# A minibinder against the FKBP-type domain of trigger factor

The starting design is an 88-residue helical minibinder that lays its second and third helices against the FKBP-type PPIase domain of *Rickettsia conorii* trigger factor.

Target sequence: GDQVTIDAIGYIKEKAFEDGKLNDFKVIIGSNALIPGFEKQLIGSKTGSKVDVNVTFPENYHAKDLAGKDARFVVQIKAVHTAEPT

Starting binder: SIMERMARKLKQAEKDLDKLFALYEEALRAEGKELDKNATMYMALMAVKDNLENIRRTKKYGAALDDATGMIENLEAIIRARLKKARQ

Predicted complex (target, then binder):
Amino acid sequence: GDQVTIDAIGYIKEKAFEDGKLNDFKVIIGSNALIPGFEKQLIGSKTGSKVDVNVTFPENYHAKDLAGKDARFVVQIKAVHTAEPT
Amino acid sequence: SIMERMARKLKQAEKDLDKLFALYEEALRAEGKELDKNATMYMALMAVKDNLENIRRTKKYGAALDDATGMIENLEAIIRARLKKARQ
Repeated sequence: GDQVTIDAIGYIKEKAFEDGKLNDFKVIIGSNALIPGFEKQLIGSKTGSKVDVNVTFPENYHAKDLAGKDARFVVQIKAVHTAEPT
Repeated sequence: SIMERMARKLKQAEKDLDKLFALYEEALRAEGKELDKNATMYMALMAVKDNLENIRRTKKYGAALDDATGMIENLEAIIRARLKKARQ
């Protein structure tokens, strides 16, 4: 899958949580490494675009202050790299 | 301190990732496959490596370390399922 490099700010109940900021974070589309639903909302994004990503943290998430909560990430797409250039 | 605990968590995540690379190679061997650096799983492991290196360099642990830790846990589950299937 494609590699997407993002900046992001996470919000819970419209309140930015200070530990919710991502800088130059790399995501591989199709890896299923991230929270369910996160990757698919980035599909088709172009460099320079902003995308709202809505997810629910799993109840068994290792960060207890996030587990089970709905979050909105405002994502800035900084780069998209295709696994097979064509 | 909180910072010392986070630094230790980062060091543990780096060790866990090293183990995942080895486990992935074991799964490939069991499947009769060669390592393909364009495969989604290899790229995902490399992305986690890059994310951890960035965290180490910047010392901005917060959400980035939490997300990277979650990625490691999820990738481990996926790789172990592949290995189990390959051994059936």

Binder helix 2 runs along the target strand carrying F25, K26 and I28. Helix 3 also covers target F25 and reaches the loops around D19, A33 and H62. Every verdict on binding comes from a predicted interface, so structures and outcomes alike are computed, not measured. Each trial is compared with the baseline, the best design up to that point.

## Trial 1: M43->R and A63->L

Binder M43, in helix 2, rests against target I28 and A83. Binder A63, in helix 3, touches target D19 and G20 and shares a backbone hydrogen bond with D19. As the predictions see it, the pair of substitutions is a gain for binding, and both enter the baseline.

R43 stays against target I28 and hydrogen-bonds to the backbone of G1, a bond that binder T40 gives up. L63 keeps the backbone link and settles among target F17, G20, L22 and F73. Filling this largely hydrophobic patch is a plausible benefit, but neither substitution is tested alone, so the credit cannot be assigned.

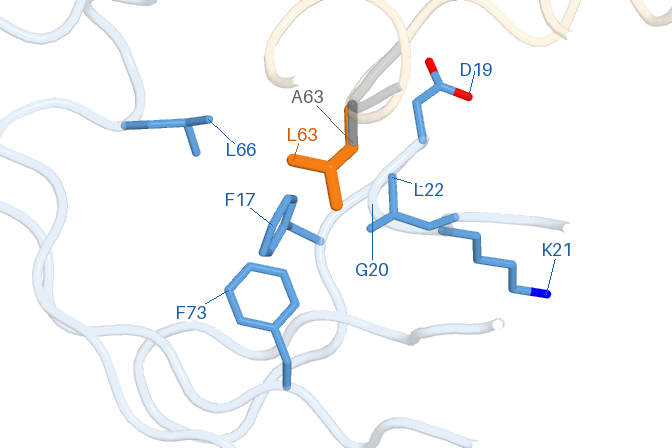
A63->L near target F17, D19, G20, L22 and F73, with the old side chain gray, the new one orange and target residues blue. Throughout, dashed lines are the polar contacts of just the one model drawn; only those that persist from model to model count as bonds in the text.

## Trial 2: N51->W

Binder N51, in helix 2, lies against target F25 and K26 and hydrogen-bonds to the K26 backbone. It seems that N51->W, placed in the baseline, is highly unfavorable to predicted binding. N51 stays.

The complex cannot be modelled with confidence, so there are no new contacts to read. Tryptophan is probably too bulky for this spot and unable to reproduce the amide's bond to the strand.

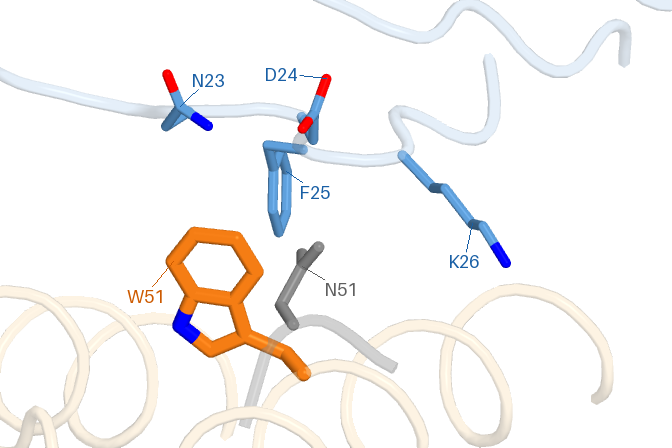
N51->W beside target N23, D24, F25 and K26.

## Trial 3: A64->I

Binder A64, in helix 3, touches target F25. With A64->I, affinity for the target is expected to decrease, and the baseline keeps alanine.

I64 reaches target L22 as well as F25. Elsewhere some contacts appear, but binder D66 loses its backbone bond to target Y61, and binder E73 leaves target H62. The larger side chain may nudge helix 3 away from that loop.

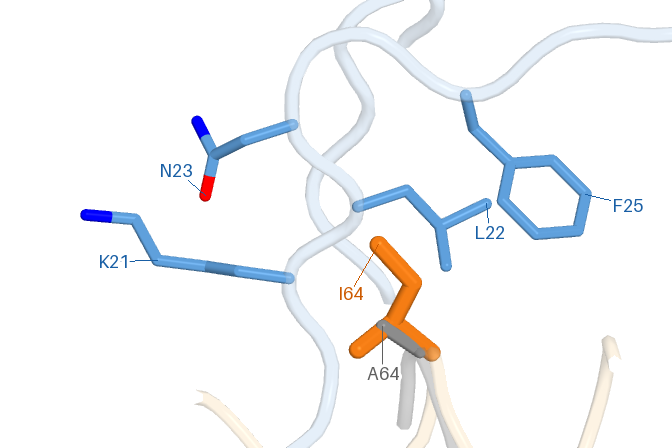
A64->I with target K21, L22, N23 and F25.

## Trial 4: D50->Q and N51->D

In helix 2, binder D50 forms a salt bridge with target K26, while binder N51 bonds to the same lysine's backbone. Here is the call for the pair: predicted binding is sharply down. Neither is kept.

Q50 still touches target K26, but without the salt bridge, and D51 retains the contacts asparagine made. The cost could come from the lost charge pair, from a carboxylate placed against the strand backbone, or from both.

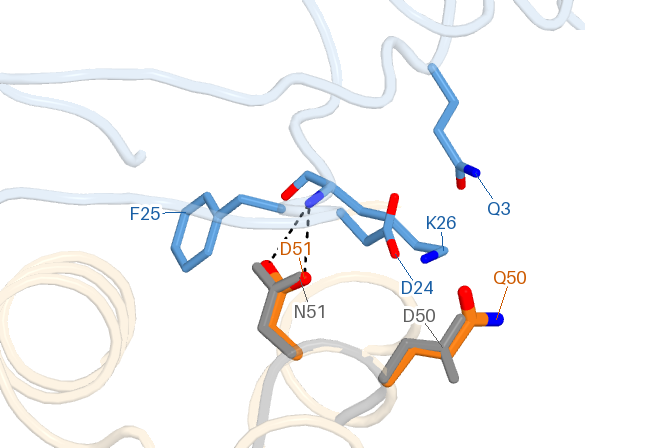
D50->Q and N51->D near target Q3, D24, F25 and K26.

## Trial 5: A22->K

Binder A22 sits in helix 1 and has no lasting contact with the target. Introducing A22->K keeps predicted affinity about the same, so the baseline is unchanged.

K22 does not engage the target either. Some contacts rearrange elsewhere, mainly around target Y61 and H62, with no evident net effect.

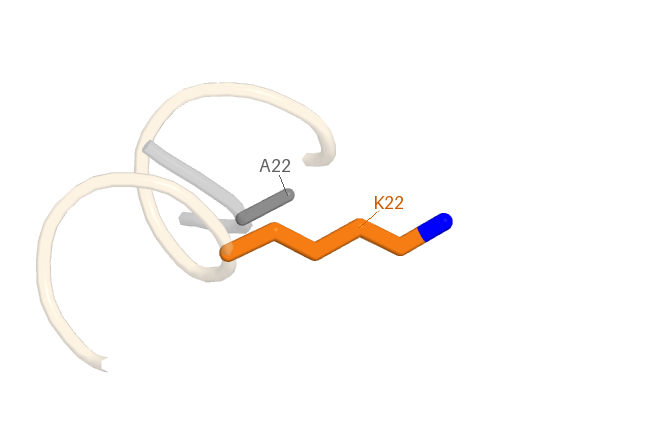
A22->K, with no target residue near enough to draw.

## Trial 6: T69->I

Binder T69, in helix 3, leans on target H62. The computed effect of T69->I on binding is slightly positive, and it joins the baseline.

I69 meets the same histidine, so the contacts alone do not explain the gain. Isoleucine may offer the ring a little more nonpolar surface.

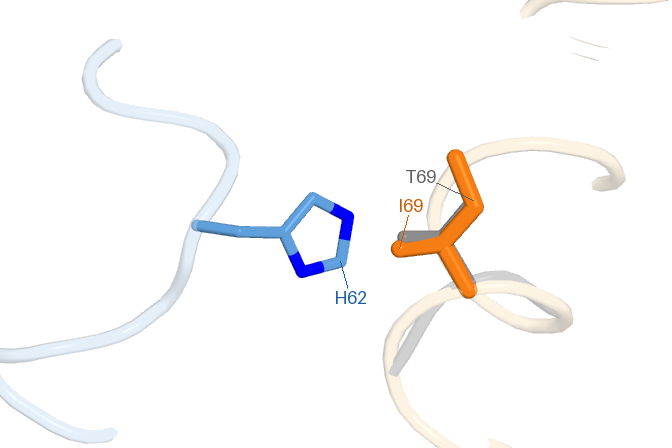
T69->I next to target H62.

## Trial 7: D66->S

Binder D66, in helix 3, makes backbone hydrogen bonds to target Y61 and H62 and touches target A63. Going by the prediction, D66->S is a loss for binding, and it is dropped.

S66 preserves the hydrogen bonds but no longer touches target A63. Serine may be too small to lie snugly against this loop.

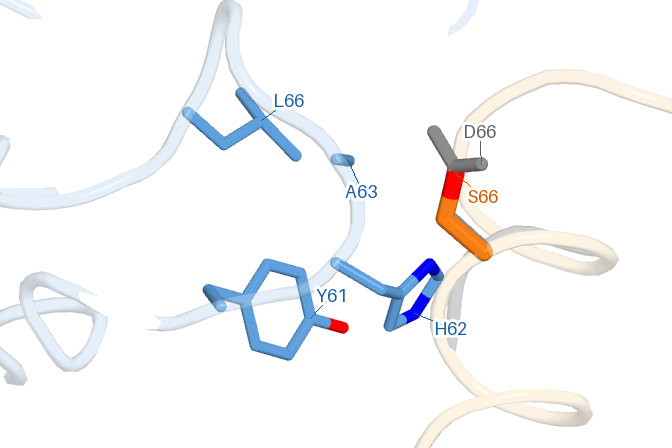
D66->S with target Y61, H62, A63 and L66.

## Trial 8: K19->E

Binder K19, in helix 1, has no regular partner on the target. Placed in the baseline, K19->E seems inconsequential for modelled binding and is not carried forward.

E19 also stays clear of the target, which is probably why reversing the charge matters so little.

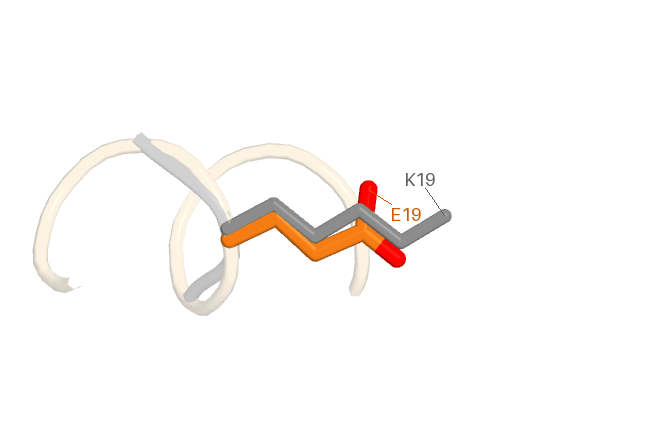
K19->E, with no target residue within drawing range.

## Trial 9: D66->T

This substitution returns to binder D66, with its backbone bonds to target Y61 and H62 and its contact with target A63. With D66->T, affinity is predicted to stay roughly put. The baseline retains D66.

T66 keeps the backbone bond to target H62 and lies against both Y61 and H62. Read alongside serine, this suggests that close contact with the loop matters more here than negative charge.

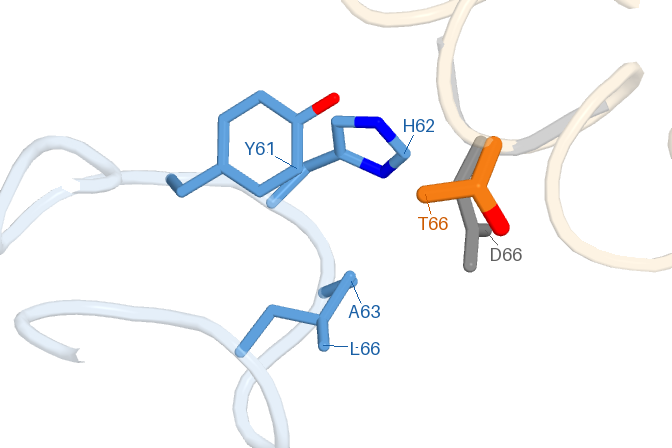
D66->T with target Y61, H62, A63 and L66.

## Trial 10: N74->K

Binder N74, in helix 3, touches target A33 and hydrogen-bonds to its backbone. The call for N74->K is that computed binding is far down, so N74 remains.

K74 touches target N32 and A33 but bonds to the N32 backbone instead, and the binder shifts on the target. Binder R43 loses target G1 and I28, binder T40 loses target S31, and binder D36 approaches the like-charged target E84. The short amide probably helps hold an alignment that the long lysine cannot.

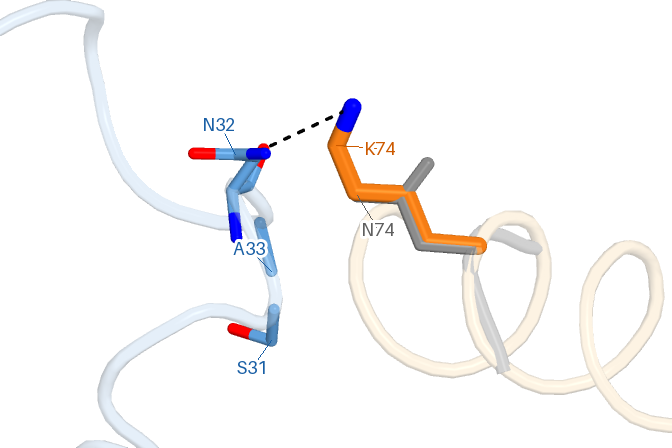
N74->K near target S31, N32 and A33, with the old binder laid onto the new pose.

## Trial 11: D67->L

Binder D67, in helix 3, contacts target F25 and hydrogen-bonds to target Y61. Introducing D67->L raises the binder's predicted affinity, and the baseline takes it on.

L67 gives up the hydrogen bond and nestles among target L22, F25, L34, I35 and F57. Burying a carboxylate means stripping away its water, so this hydrophobic pocket likely suits leucine better even at the price of a polar bond.

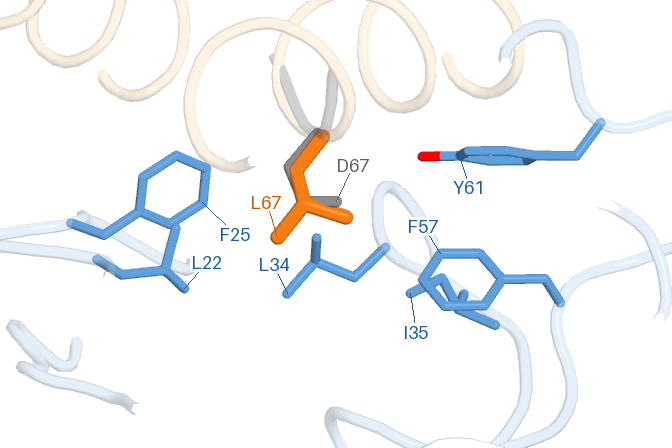
D67->L amid target L22, F25, L34, I35, F57 and Y61.

## Trial 12: A64->Q and M71->W

Binder A64 and M71, both in helix 3, touch target F25, and M71 also meets target A33 and L34. The predicted effect of the pair on binding is negative, and both are set aside.

Q64 adds target L22 and a bond to the N23 backbone. W71 leaves target F25 and extends to K26, V27 and I28. Meanwhile binder R43 and A44 lose target I28, and binder A47 loses target K26. The added bulk may displace helix 2, though tryptophan cannot be singled out, since enlarging position 64 alone also fares worse in trial 3.

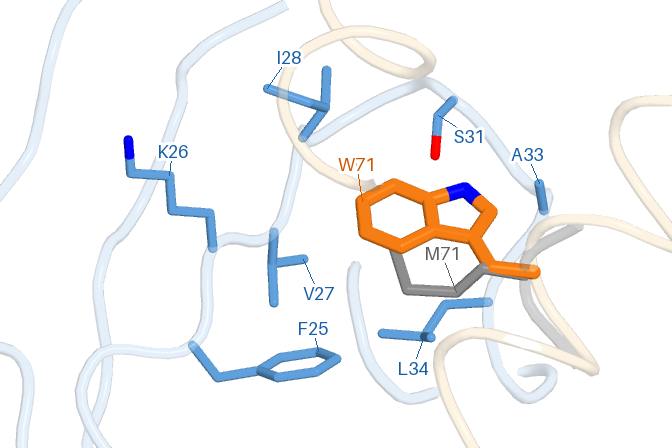
M71->W with target F25, K26, V27, I28, A33 and L34.

## Trial 13: A44->V

Binder A44, in helix 2, sits against target I28. As modelled, A44->V is a non-event for binding, and alanine stays.

V44 touches target I28 and S31, while binder R43 and A47 lose contacts. The gain and the losses may simply cancel.

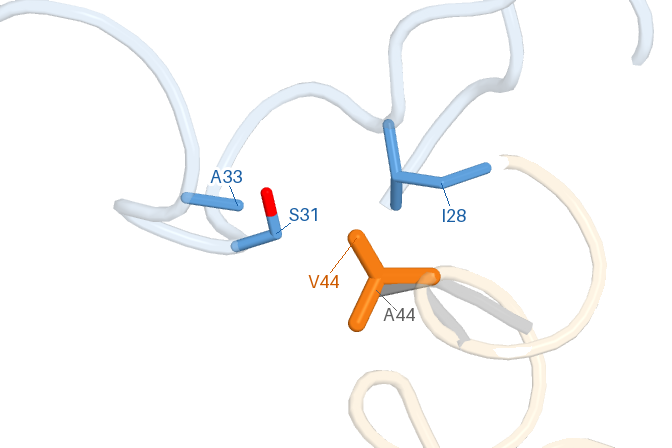
A44->V beside target I28, S31 and A33.

## Trial 14: E25->R

Binder E25, in helix 1, makes no sustained contact with the target. In the baseline, E25->R appears inconsequential for predicted binding and is not adopted.

R25 likewise finds no partner, and the small contact losses at binder R43 and L67 seem to cost little.

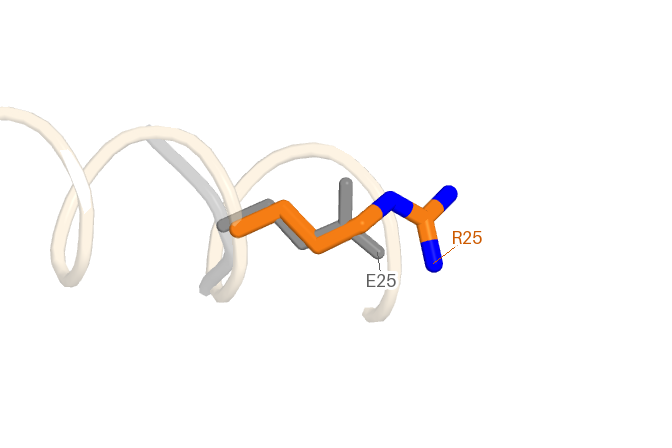
E25->R, with no target residue close enough to show.

## The final design

The best design carries M43->R, A63->L, D67->L and T69->I. It is predicted to bind far better than the start, and its interface is modelled with confidence.

Final binder: SIMERMARKLKQAEKDLDKLFALYEEALRAEGKELDKNATMYRALMAVKDNLENIRRTKKYGLALDLAIGMIENLEAIIRARLKKARQ

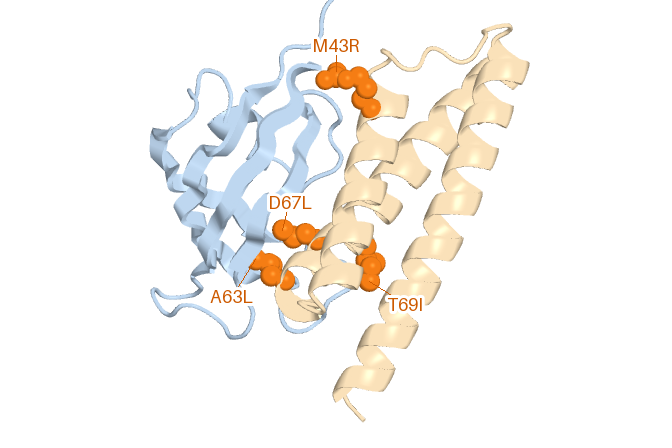
The whole final complex, with the target pale blue, the binder pale orange and the side chains that differ from the start as orange spheres.

## What this target wants

The predictions favor hydrophobic side chains on binder helix 3: leucine at 67 in the pocket around target F25, I35 and F57 and, more modestly, isoleucine at 69 against target H62. Leucine at 63, near target F17 and F73, and arginine at 43, bonded to target G1, are favored as a pair.

Around these, the predictions favor short polar side chains. Binder N51 and N74 bond to the target backbone at K26 and A33, and binder D50 pairs with target K26, although its contribution is not isolated. Binder position 66 does about as well with threonine as with aspartate, but worse with serine.

They disfavor tryptophan at binder 51, lysine at 74 and extra bulk at 64, whether alone or alongside tryptophan in place of M71. The helix 1 substitutions tried make little difference. A larger side chain seems to pay only when it fills available space without loosening the contacts around it.